The target is transcription elongation factor GreA from Oscillibacter sp., possibly just one domain of it.

Target sequence: MIKTARVITGKSKSGEIGLFDTVEVYFEEDGETQKIQIVTTLRQDAMKGFISKESPVGKALMGHRAGDRVCVEVNPGYSYYVKILAIEKGEDDESLPISTF

Starting antibody Fv, with heavy (HC) and light (LC) chains each numbered sequentially: VH: DVQLQESGPSLVKPSQTLSLTCSVTGDSITSNVRSWIRKFPGNRLEYMGYVRANGRAVYNPSLKSRISITRDTSKNQYYLDLNSVTTEDTATYYCANTLEGYWGQGTLVTVSA VL: DIVLTQSPATLSVTPGNSVSLSCRASQSVSRSLHWYQQKSHESPRLLIKFASELDSGIPSRFSGSGSGTDFTLSINSVETEDFGMYFCQQDKGPPRTFGGGTKLEIK

The two are predicted to dock like this:
């Protein structure tokens, strides 16, 4: 079922992955499914599943839909495929720690 | 063409280790997940475990520490070891790359005194 | 473990008729549900992956639908070569599991 997105500047269209969405993703090389949330780089924490929209995974997922198989290009010599299983529309959680160098 | 072929003994005594080899041609075993699956009498299938592209294995907890899945990338083979077998381990064993739809022909292993 | 319950256990059909086979998961597997056919003395054959994606070379009379917990494999105009066992399988949650199967047999 389509979830109503909250009105926040920069949110993606319904049905497409956008910033702050939670995505259930099958990683074909690992044979594993993970639930990740697309966040800004300042909020990223890969161990907790908060993935920057600028990361290879984040870039590959943005704009895609449930059911899509997408290629994640890590660098010119290495890429892998993931399958998008589900999308839950979301919004920024200001309680998340902000990453620093 | 991709082909998978199981090999190993067809008869194993209780308490011994069942050891099987999957030989793969036409594809690299390091490119994706490689699985072992067995079919018991009565048409029940069990997903035993798999080895990821990076070489780490994931096992069905029901097999606990009895199972080991390993590989030899230079021979393009991967292996099943199942320790301490009982007659309940009698089954047809398959090696597979399930998402690409490739399966070996299967090998019947009987565990009998 | 995620339990997959297939129904009916046995389905008798006259060739030419259409059938639907059910697979129900004990918890959501999203779209990570796959369908296999296994005929006597053969290895399993992948039919449908990720709930609805027809595998290469599989006849278009096969189709899959569903997501979450309720899934259906449909066969339009069953042919004599279609008789055998049908299994669903999930790889969303460890361990990976199969359903108990549906036997499709000639009426």
């Amino acid at each position: 079922m389509i979830k109503t997105a909250r009105v926040i500047t920069g949110k993606s269209k319904s049905g497409e992955i956008g910033l702050f969405d939670t995505v259930e993703v099958y990683f074909e090389e690992d044979g594993e499914t993970q639930k990740i949330q697309i966040v800004t780089t300042l909020r990223q924490d890969a161990m907790k599943g908060f993935i920057s929209k600028e990361s290879p995974v984040g870039k590959a997922l943005m704009g895609h839909r449930a059911g899509d198989r997408v290629c994640v290009e890590v660098n010119p010599g290495y890429s892998y495929y993931v399958k998008i299983l589900a999308i839950e529309k979301g919004e920024d959680d200001e309680s998340l720690p902000i990453s620093t160098f | 063409d991709v082909q998978l072929q199981e090999s190993g003994p067809s008869l194993v005594k209780p308490s011994q280790t069942l050891s099987l080899t999957c030989s793969v041609t036409g594809d690299s075993i390091t490119s994706n997940v490689r699985s072992w699956i067995r079919k018991f009498p009565g048409n029940r299938l069990e997903y035993m475990g798999y080895v990821r592209a990076n070489g780490r294995a994931v096992y069905n907890p029901s097999l606990k520490s009895r199972i080991s899945i390993t590989r030899d990338t230079s021979k393009n083979q991967y292996y099943l070891d199942l320790n301490s077998v009982t007659t309940e381990d009698t089954a047809t064993y398959y090696c597979a790359n399930t998402l690409e739809g490739y399966w070996g022909q299967g090998t019947l292993v009987t565990v009998s005194a | 473990d995620i339990v997959l319950t297939q129904s009916p256990a046995t389905l008798s059909v006259t060739p030419g008729n259409s059938v639907s086979l059910s697979c129900r998961a004990s918890q959501s597997v999203s779209r990570s549900l796959h369908w296999y056919q296994q005929k006597s003395h053969e290895s399993p054959r992948l039919l449908i992956k990720f709930a609805s994606e027809l595998d290469s070379g599989i006849p278009s009379r096969f189709s899959g639908s569903g997501s979450g917990t309720d899934f259906t494999l449909s066969i339009n105009s069953v042919e004599t070569e279609d008789f055998g066992m049908y299994f669903c399988q999930q790889d969303k949650g460890p361990p990976r599991t199969f359903g108990g199967g549906t036997k499709l047999e000639i009426k």

All structures and binding effects here are model predictions, and experiments might show otherwise.

Problem: HC R52, in CDR-H2, lies against target D30 and E32, hydrogen-bonding to the D30 backbone and forming a salt bridge with E32. Would HC R52K bind any differently from the parent, the best design so far?

Solution: No, predicted binding is essentially unchanged, so the parent stays. Lysine loses the hydrogen bond, and LC S30 and LC D91 give up contacts too, but the E32 salt bridge survives. Keeping the positive charge may be enough.

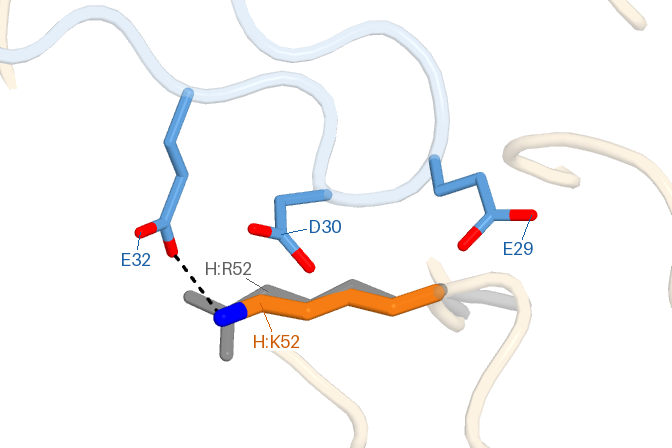
HC R52K near target E29, D30 and E32, with the old side chain gray, the new one orange and the target blue. Only one of the repeated predictions is pictured each time, with dashes for its possible hydrogen bonds; the text follows the consensus of the predictions, so the two can differ.

Problem: HC A53 rests on target loop residue E29, and their backbones share a hydrogen bond. Is binding with HC A53Y tighter, looser or the same?

Solution: Much looser, the model predicts, and the parent stays. The candidate cannot be placed reliably on the target. A bulky ring probably does not fit where the backbones come so close.

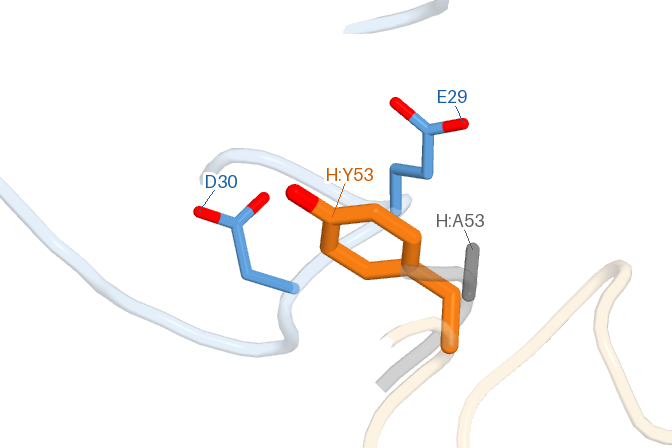
HC A53Y beside target E29 and D30.

Problem: HC Y50 only grazes target D30, G31 and E32, while HC A53 meets E29. How do HC Y50S and HC A53D together change binding?

Solution: They sharply erode predicted binding, leaving no dependable pose, and are dropped. Aspartate may be repelled by the acidic loop, and serine may leave a gap, but their effects cannot be separated.

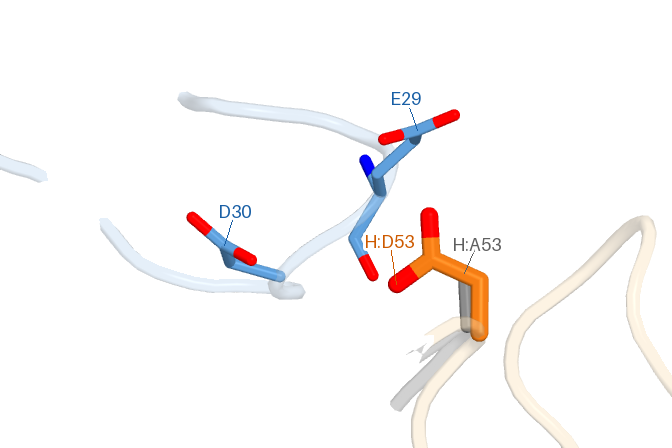
HC A53D near target E29 and D30, with the candidate laid onto the parent's pose.

Problem: HC R52 pairs with target E32, and HC L99 in CDR-H3 leans on target Y26. Would HC R52H with HC L99H be a step backward?

Solution: Yes, predicted binding worsens greatly, and the parent stays. No convincing complex emerges. Histidine is shorter than arginine, mostly uncharged, and more polar than leucine, so either contact could suffer.

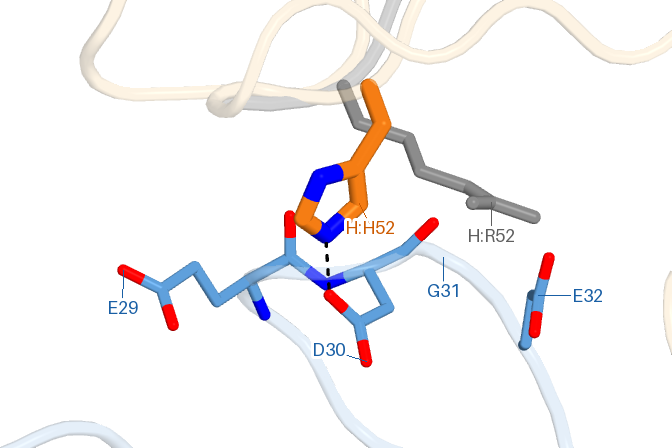
HC R52H near target E29, D30, G31 and E32.

Problem: HC Y50 brushes target D30 to E32, and LC F50 in CDR-L2 covers target Y26, K83 and L85. Are HC Y50N and LC F50G worth making?

Solution: Probably not; binding is predicted to fall steeply, so neither is kept. The pose becomes uncertain. Glycine offers nothing to cover that largely nonpolar strand surface, though losing the HC ring may also matter.

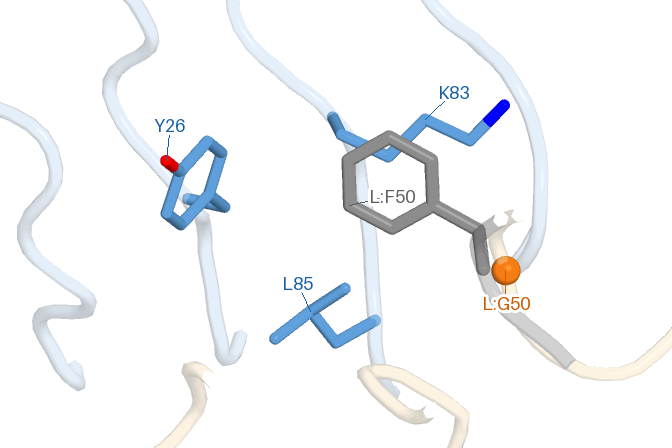
LC F50G near target Y26, K83 and L85, with the candidate overlaid on the parent's pose.

Problem: HC R52 engages target D30 and E32. LC K92, in CDR-L3, touches target E24 and T33 and makes a salt bridge with E24. Does HC R52K with LC K92Y give a stronger binder, a weaker one or no change?

Solution: A stronger binder is predicted, and it becomes the parent. HC K52 holds the E32 salt bridge, while LC Y92 hydrogen-bonds to E24 and lies against E24 and T33. Since HC R52K alone made little difference, the tyrosine is the likelier contributor, perhaps by combining a broad ring with a polar tip.

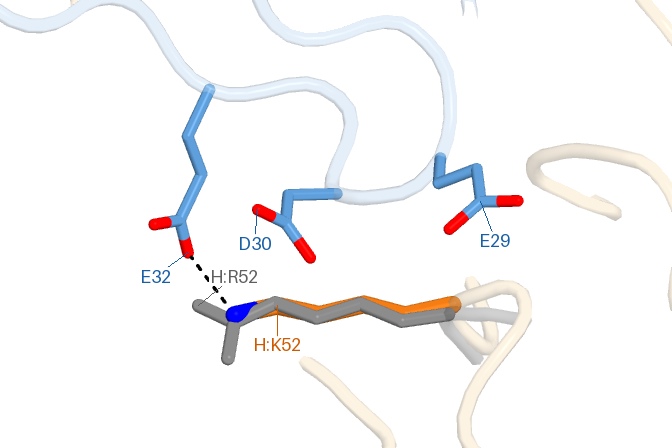
HC R52K beside target E29, D30 and E32.

Problem: LC F50 sits on target Y26, K83 and L85, and LC R96 hydrogen-bonds to the target G31 backbone. Would LC F50V with LC R96A bind any differently?

Solution: Yes, far more weakly by prediction, so the parent stands. The model finds no trustworthy pose. Valine covers less surface than phenylalanine, and alanine has no side-chain donor for G31; either loss could be responsible.

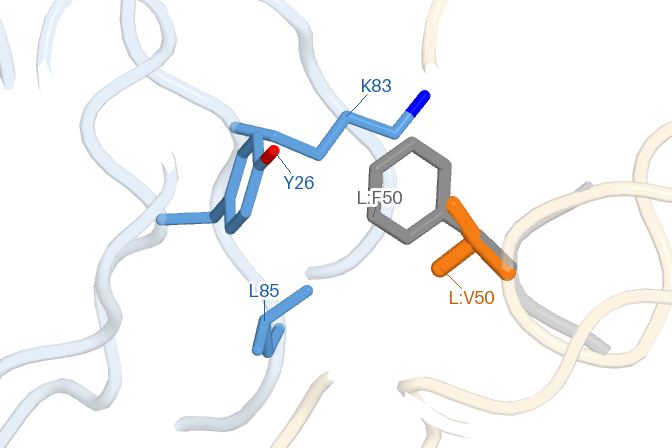
LC F50V near target Y26, K83 and L85, with the candidate placed in the parent's pose.

Problem: HC Y50 skims target D30 to E32, while LC Y92 bonds to target E24 and contacts T33. What is the verdict on HC Y50L with LC Y92R: tighter, looser or the same?

Solution: Looser, according to the model, and both are discarded. HC L50 makes no lasting target contact. LC R92 forms a salt bridge with E24 and still touches T33, but no longer nestles against E24. The added charge pair apparently does not make up for losing the two rings.

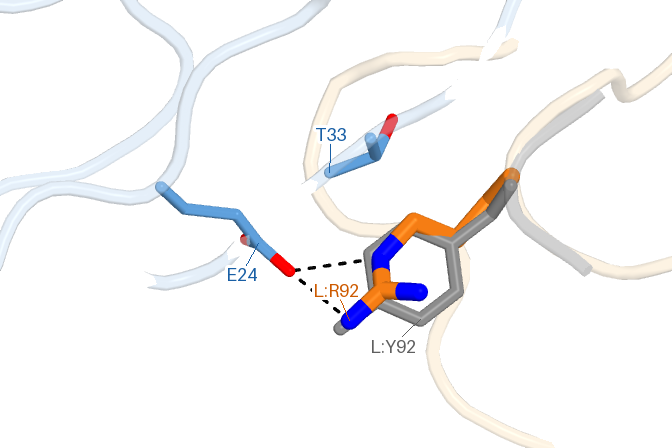
LC Y92R with target E24 and T33.

Problem: In CDR-L3, LC P94 has no steady hold on the target, and LC R96 bonds to the target G31 backbone. What do LC P94N and LC R96K do to binding?

Solution: They boost predicted binding, giving a new parent. LC N94 still makes no steady contact, and LC K96 keeps the G31 bond. The new contacts arise elsewhere: HC V33 meets target D30, and HC Y50 hydrogen-bonds to the backbones of D30 and G31. The pair may let the target settle closer to the HC, but neither can be credited alone.

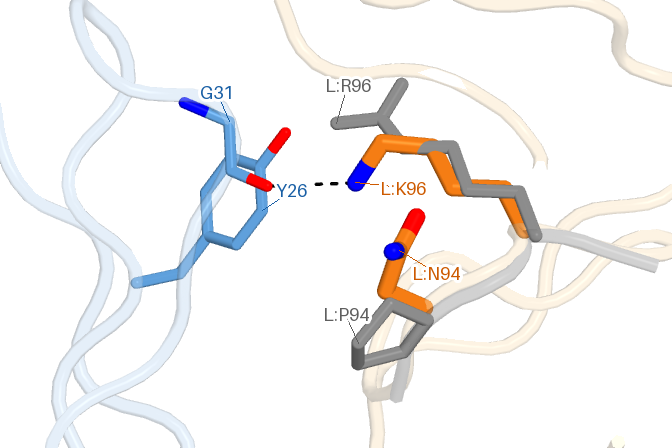
LC R96K and LC P94N, with target Y26 and G31.

Problem: HC K52 touches target D30 and pairs with E32, and HC A53 lies backbone to backbone with target E29. Would HC K52Y with HC A53K be a setback?

Solution: Yes, a large one in predicted binding, and the parent remains. No reliable pose is found. Moving the positive charge one position along might seem to suit an acidic loop, but it plausibly sacrifices the E32 salt bridge and crowds E29.

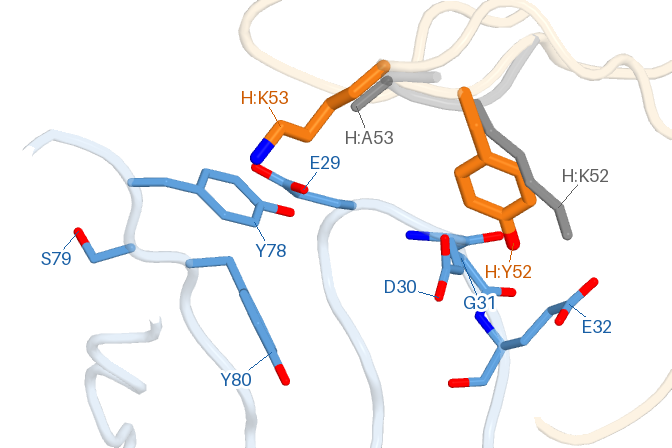
HC K52Y and HC A53K, laid onto the parent's pose, with target E29 to E32 and Y78 to Y80.

Problem: LC K96 donates a hydrogen bond to the target G31 backbone. Is LC K96Q worth it?

Solution: Probably not; predicted binding falls, and lysine stays. Glutamine makes no steady contact, and HC V33 and LC D91 stop resting on target D30 and Y26, respectively. Arginine and lysine both reach G31, which suggests a need for a long, positively charged donor.

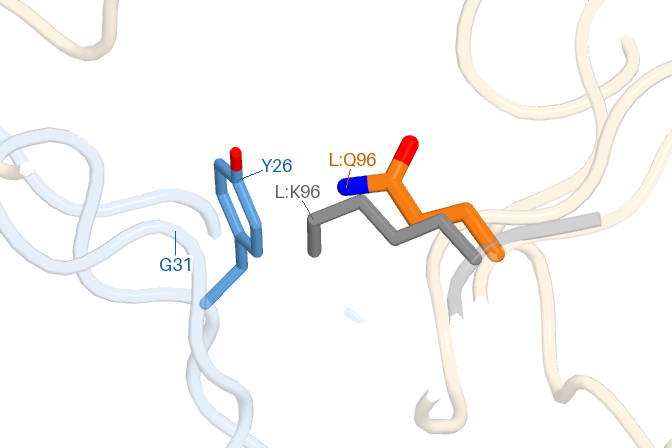
LC K96Q near target Y26 and G31.

Problem: HC A53 bonds to and rests on target E29. LC S30, in CDR-L1, hydrogen-bonds to target E24 and touches L85. Where does HC A53G with LC S30G belong: stronger, weaker or unchanged?

Solution: Much weaker in the prediction, so it is set aside. HC G53 keeps only its backbone bond, and LC G30 hardly reaches E24. HC V33 loses target D30, and HC Y50 trades its bonds to D30 and G31 for one to E32. HC L99 gains contact with target Y26, and the LC R31 backbone bonds to E24, apparently without compensating. The glycines may cost both packing and loop rigidity.

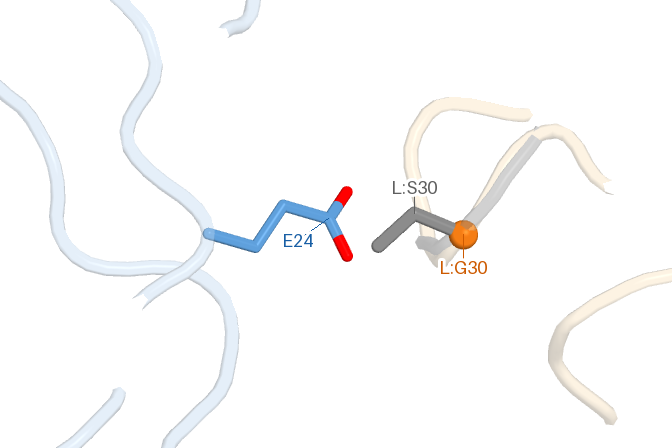
LC S30G near target E24, with the parent laid onto the candidate's pose.

Problem: LC S32 makes only glancing contact with target Y26, T33 and L85. Would LC S32A bind any differently?

Solution: Yes, it is predicted to bind more strongly and becomes the parent. Alanine itself just grazes L85, but LC Y92 now settles against that leucine. Removing a hydroxyl from largely nonpolar surroundings may allow a closer fit.

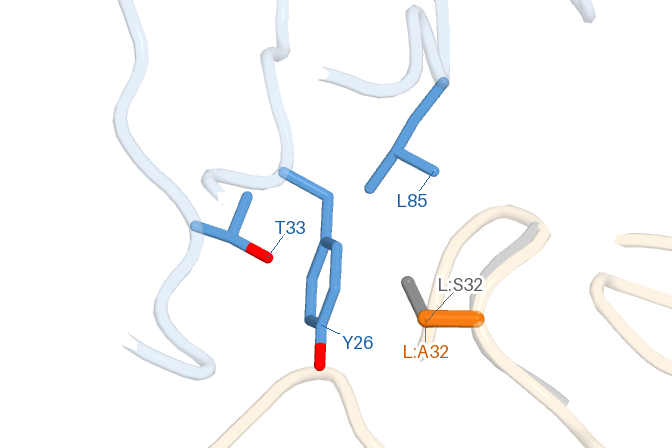
LC S32A among target Y26, T33 and L85.

Problem: HC V33, in CDR-H1, rests on target D30, and LC E53 forms a salt bridge with target K83. Is binding with HC V33A and LC E53D tighter, looser or the same?

Solution: Looser, by prediction, and the parent is retained. LC D53 keeps the salt bridge, but HC A33 leaves D30 and only brushes target E28 and E29. HC Y50 packs less against target G31, while HC K52 packs more against E32. Thinner cover of the loop may be the cost, though this pair alone cannot show it.

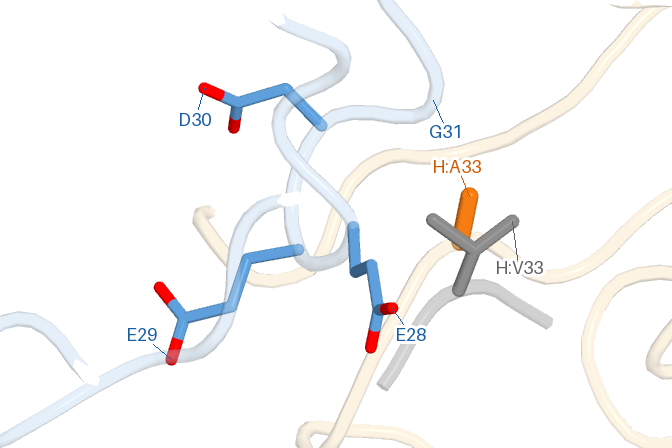
HC V33A near target E28, E29, D30 and G31.

Problem: HC Y50 now lies on target D30 and G31 and bonds to both backbones, while LC E53 pairs with target K83. How do HC Y50T and LC E53Y affect binding?

Solution: They severely erode predicted binding and are not kept. HC T50 has no steady contact, and LC Y92 loses target L85. LC Y53 lies against target G67 and K83 and bonds to the G67 backbone, but cannot form a salt bridge. These new contacts seem too little to replace what both positions give up.

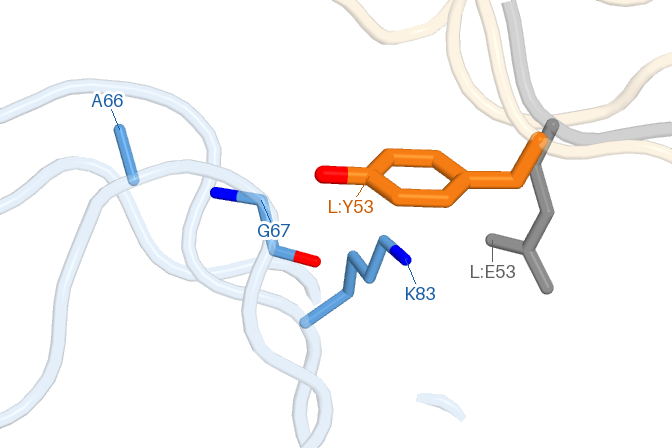
LC E53Y with target A66, G67 and K83.

Problem: LC E53 pairs with target K83. Would LC E53D on its own be a step backward?

Solution: No, predicted binding stands still, and the parent stays. The shorter acid keeps the salt bridge, perhaps because lysine is flexible enough to meet it. This points to HC V33A as the likely cause of the earlier paired loss.

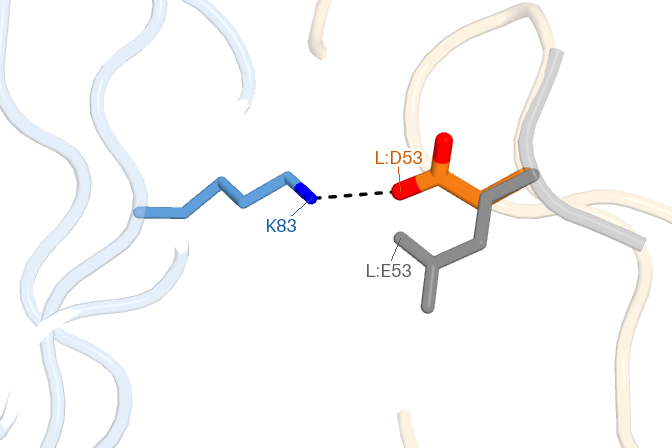
LC E53D with target K83.

Problem: HC N32, in CDR-H1, has no lasting target contact, and LC E53 pairs with target K83. Is HC N32G with LC E53D worthwhile?

Solution: Not for binding; no real change is expected, and neither is adopted. HC G32 also stays clear of the target and the salt bridge persists, so the asparagine seems to add little.

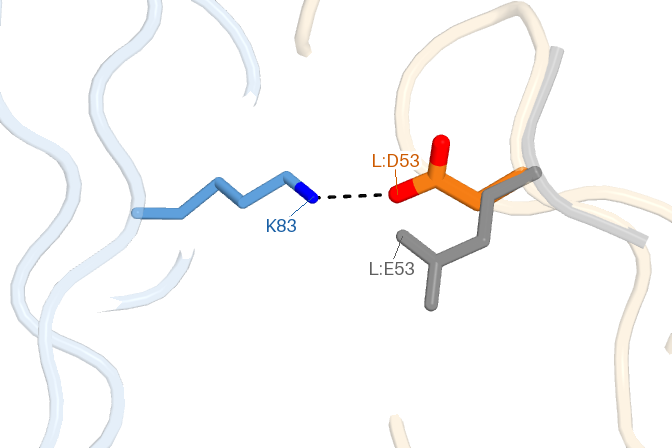
LC E53D beside target K83.

The best design is the LC S32A candidate, which also carries HC R52K, LC K92Y, LC P94N and LC R96K. It has a confidently modelled interface and is predicted to bind far better than the starting antibody.

Final sequence: VH: DVQLQESGPSLVKPSQTLSLTCSVTGDSITSNVRSWIRKFPGNRLEYMGYVKANGRAVYNPSLKSRISITRDTSKNQYYLDLNSVTTEDTATYYCANTLEGYWGQGTLVTVSA VL: DIVLTQSPATLSVTPGNSVSLSCRASQSVSRALHWYQQKSHESPRLLIKFASELDSGIPSRFSGSGSGTDFTLSINSVETEDFGMYFCQQDYGNPKTFGGGTKLEIK

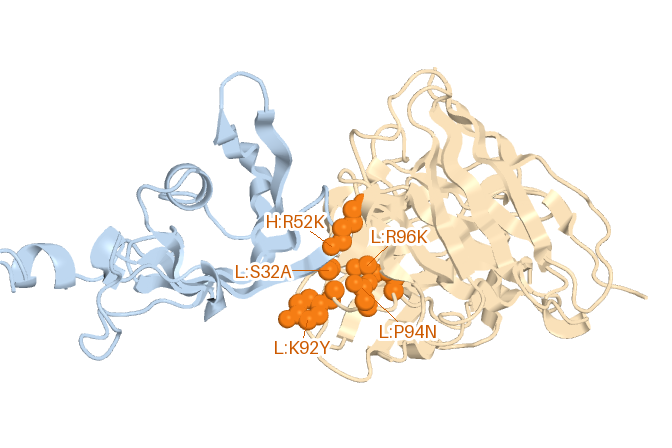
The final complex, with the target pale blue, the binder pale orange and the side chains that differ from the start as orange spheres.

Around the target's acidic E28 to E32 stretch, the predictions favor positive charge and a close fit. They favor lysine or arginine at HC 52 for E32, a long basic donor at LC 96 for the G31 backbone, and tyrosine at HC 50 for the D30 and G31 backbones. Small nonpolar side chains complete the fit, with HC A53 on E29, HC V33 on D30 and HC L99 on E28.

On the target's strands, they favor aromatic cover with polar partners alongside. LC F50 spans Y26, K83 and L85, and LC Y92 spans E24, T33 and L85, with alanine preferred to serine at nearby LC 32. LC S30 and LC D91 hydrogen-bond to E24 and Y26, respectively, and either acid at LC 53 serves K83.

The predictions argue against bulk at HC 53 and glutamine at LC 96. With less certainty, since these substitutions came in pairs, they also disfavor charge at HC 53, losing the charge at HC 52 or LC 53, replacing either position-50 ring, and trimming small contact residues such as HC V33, HC A53 and LC S30.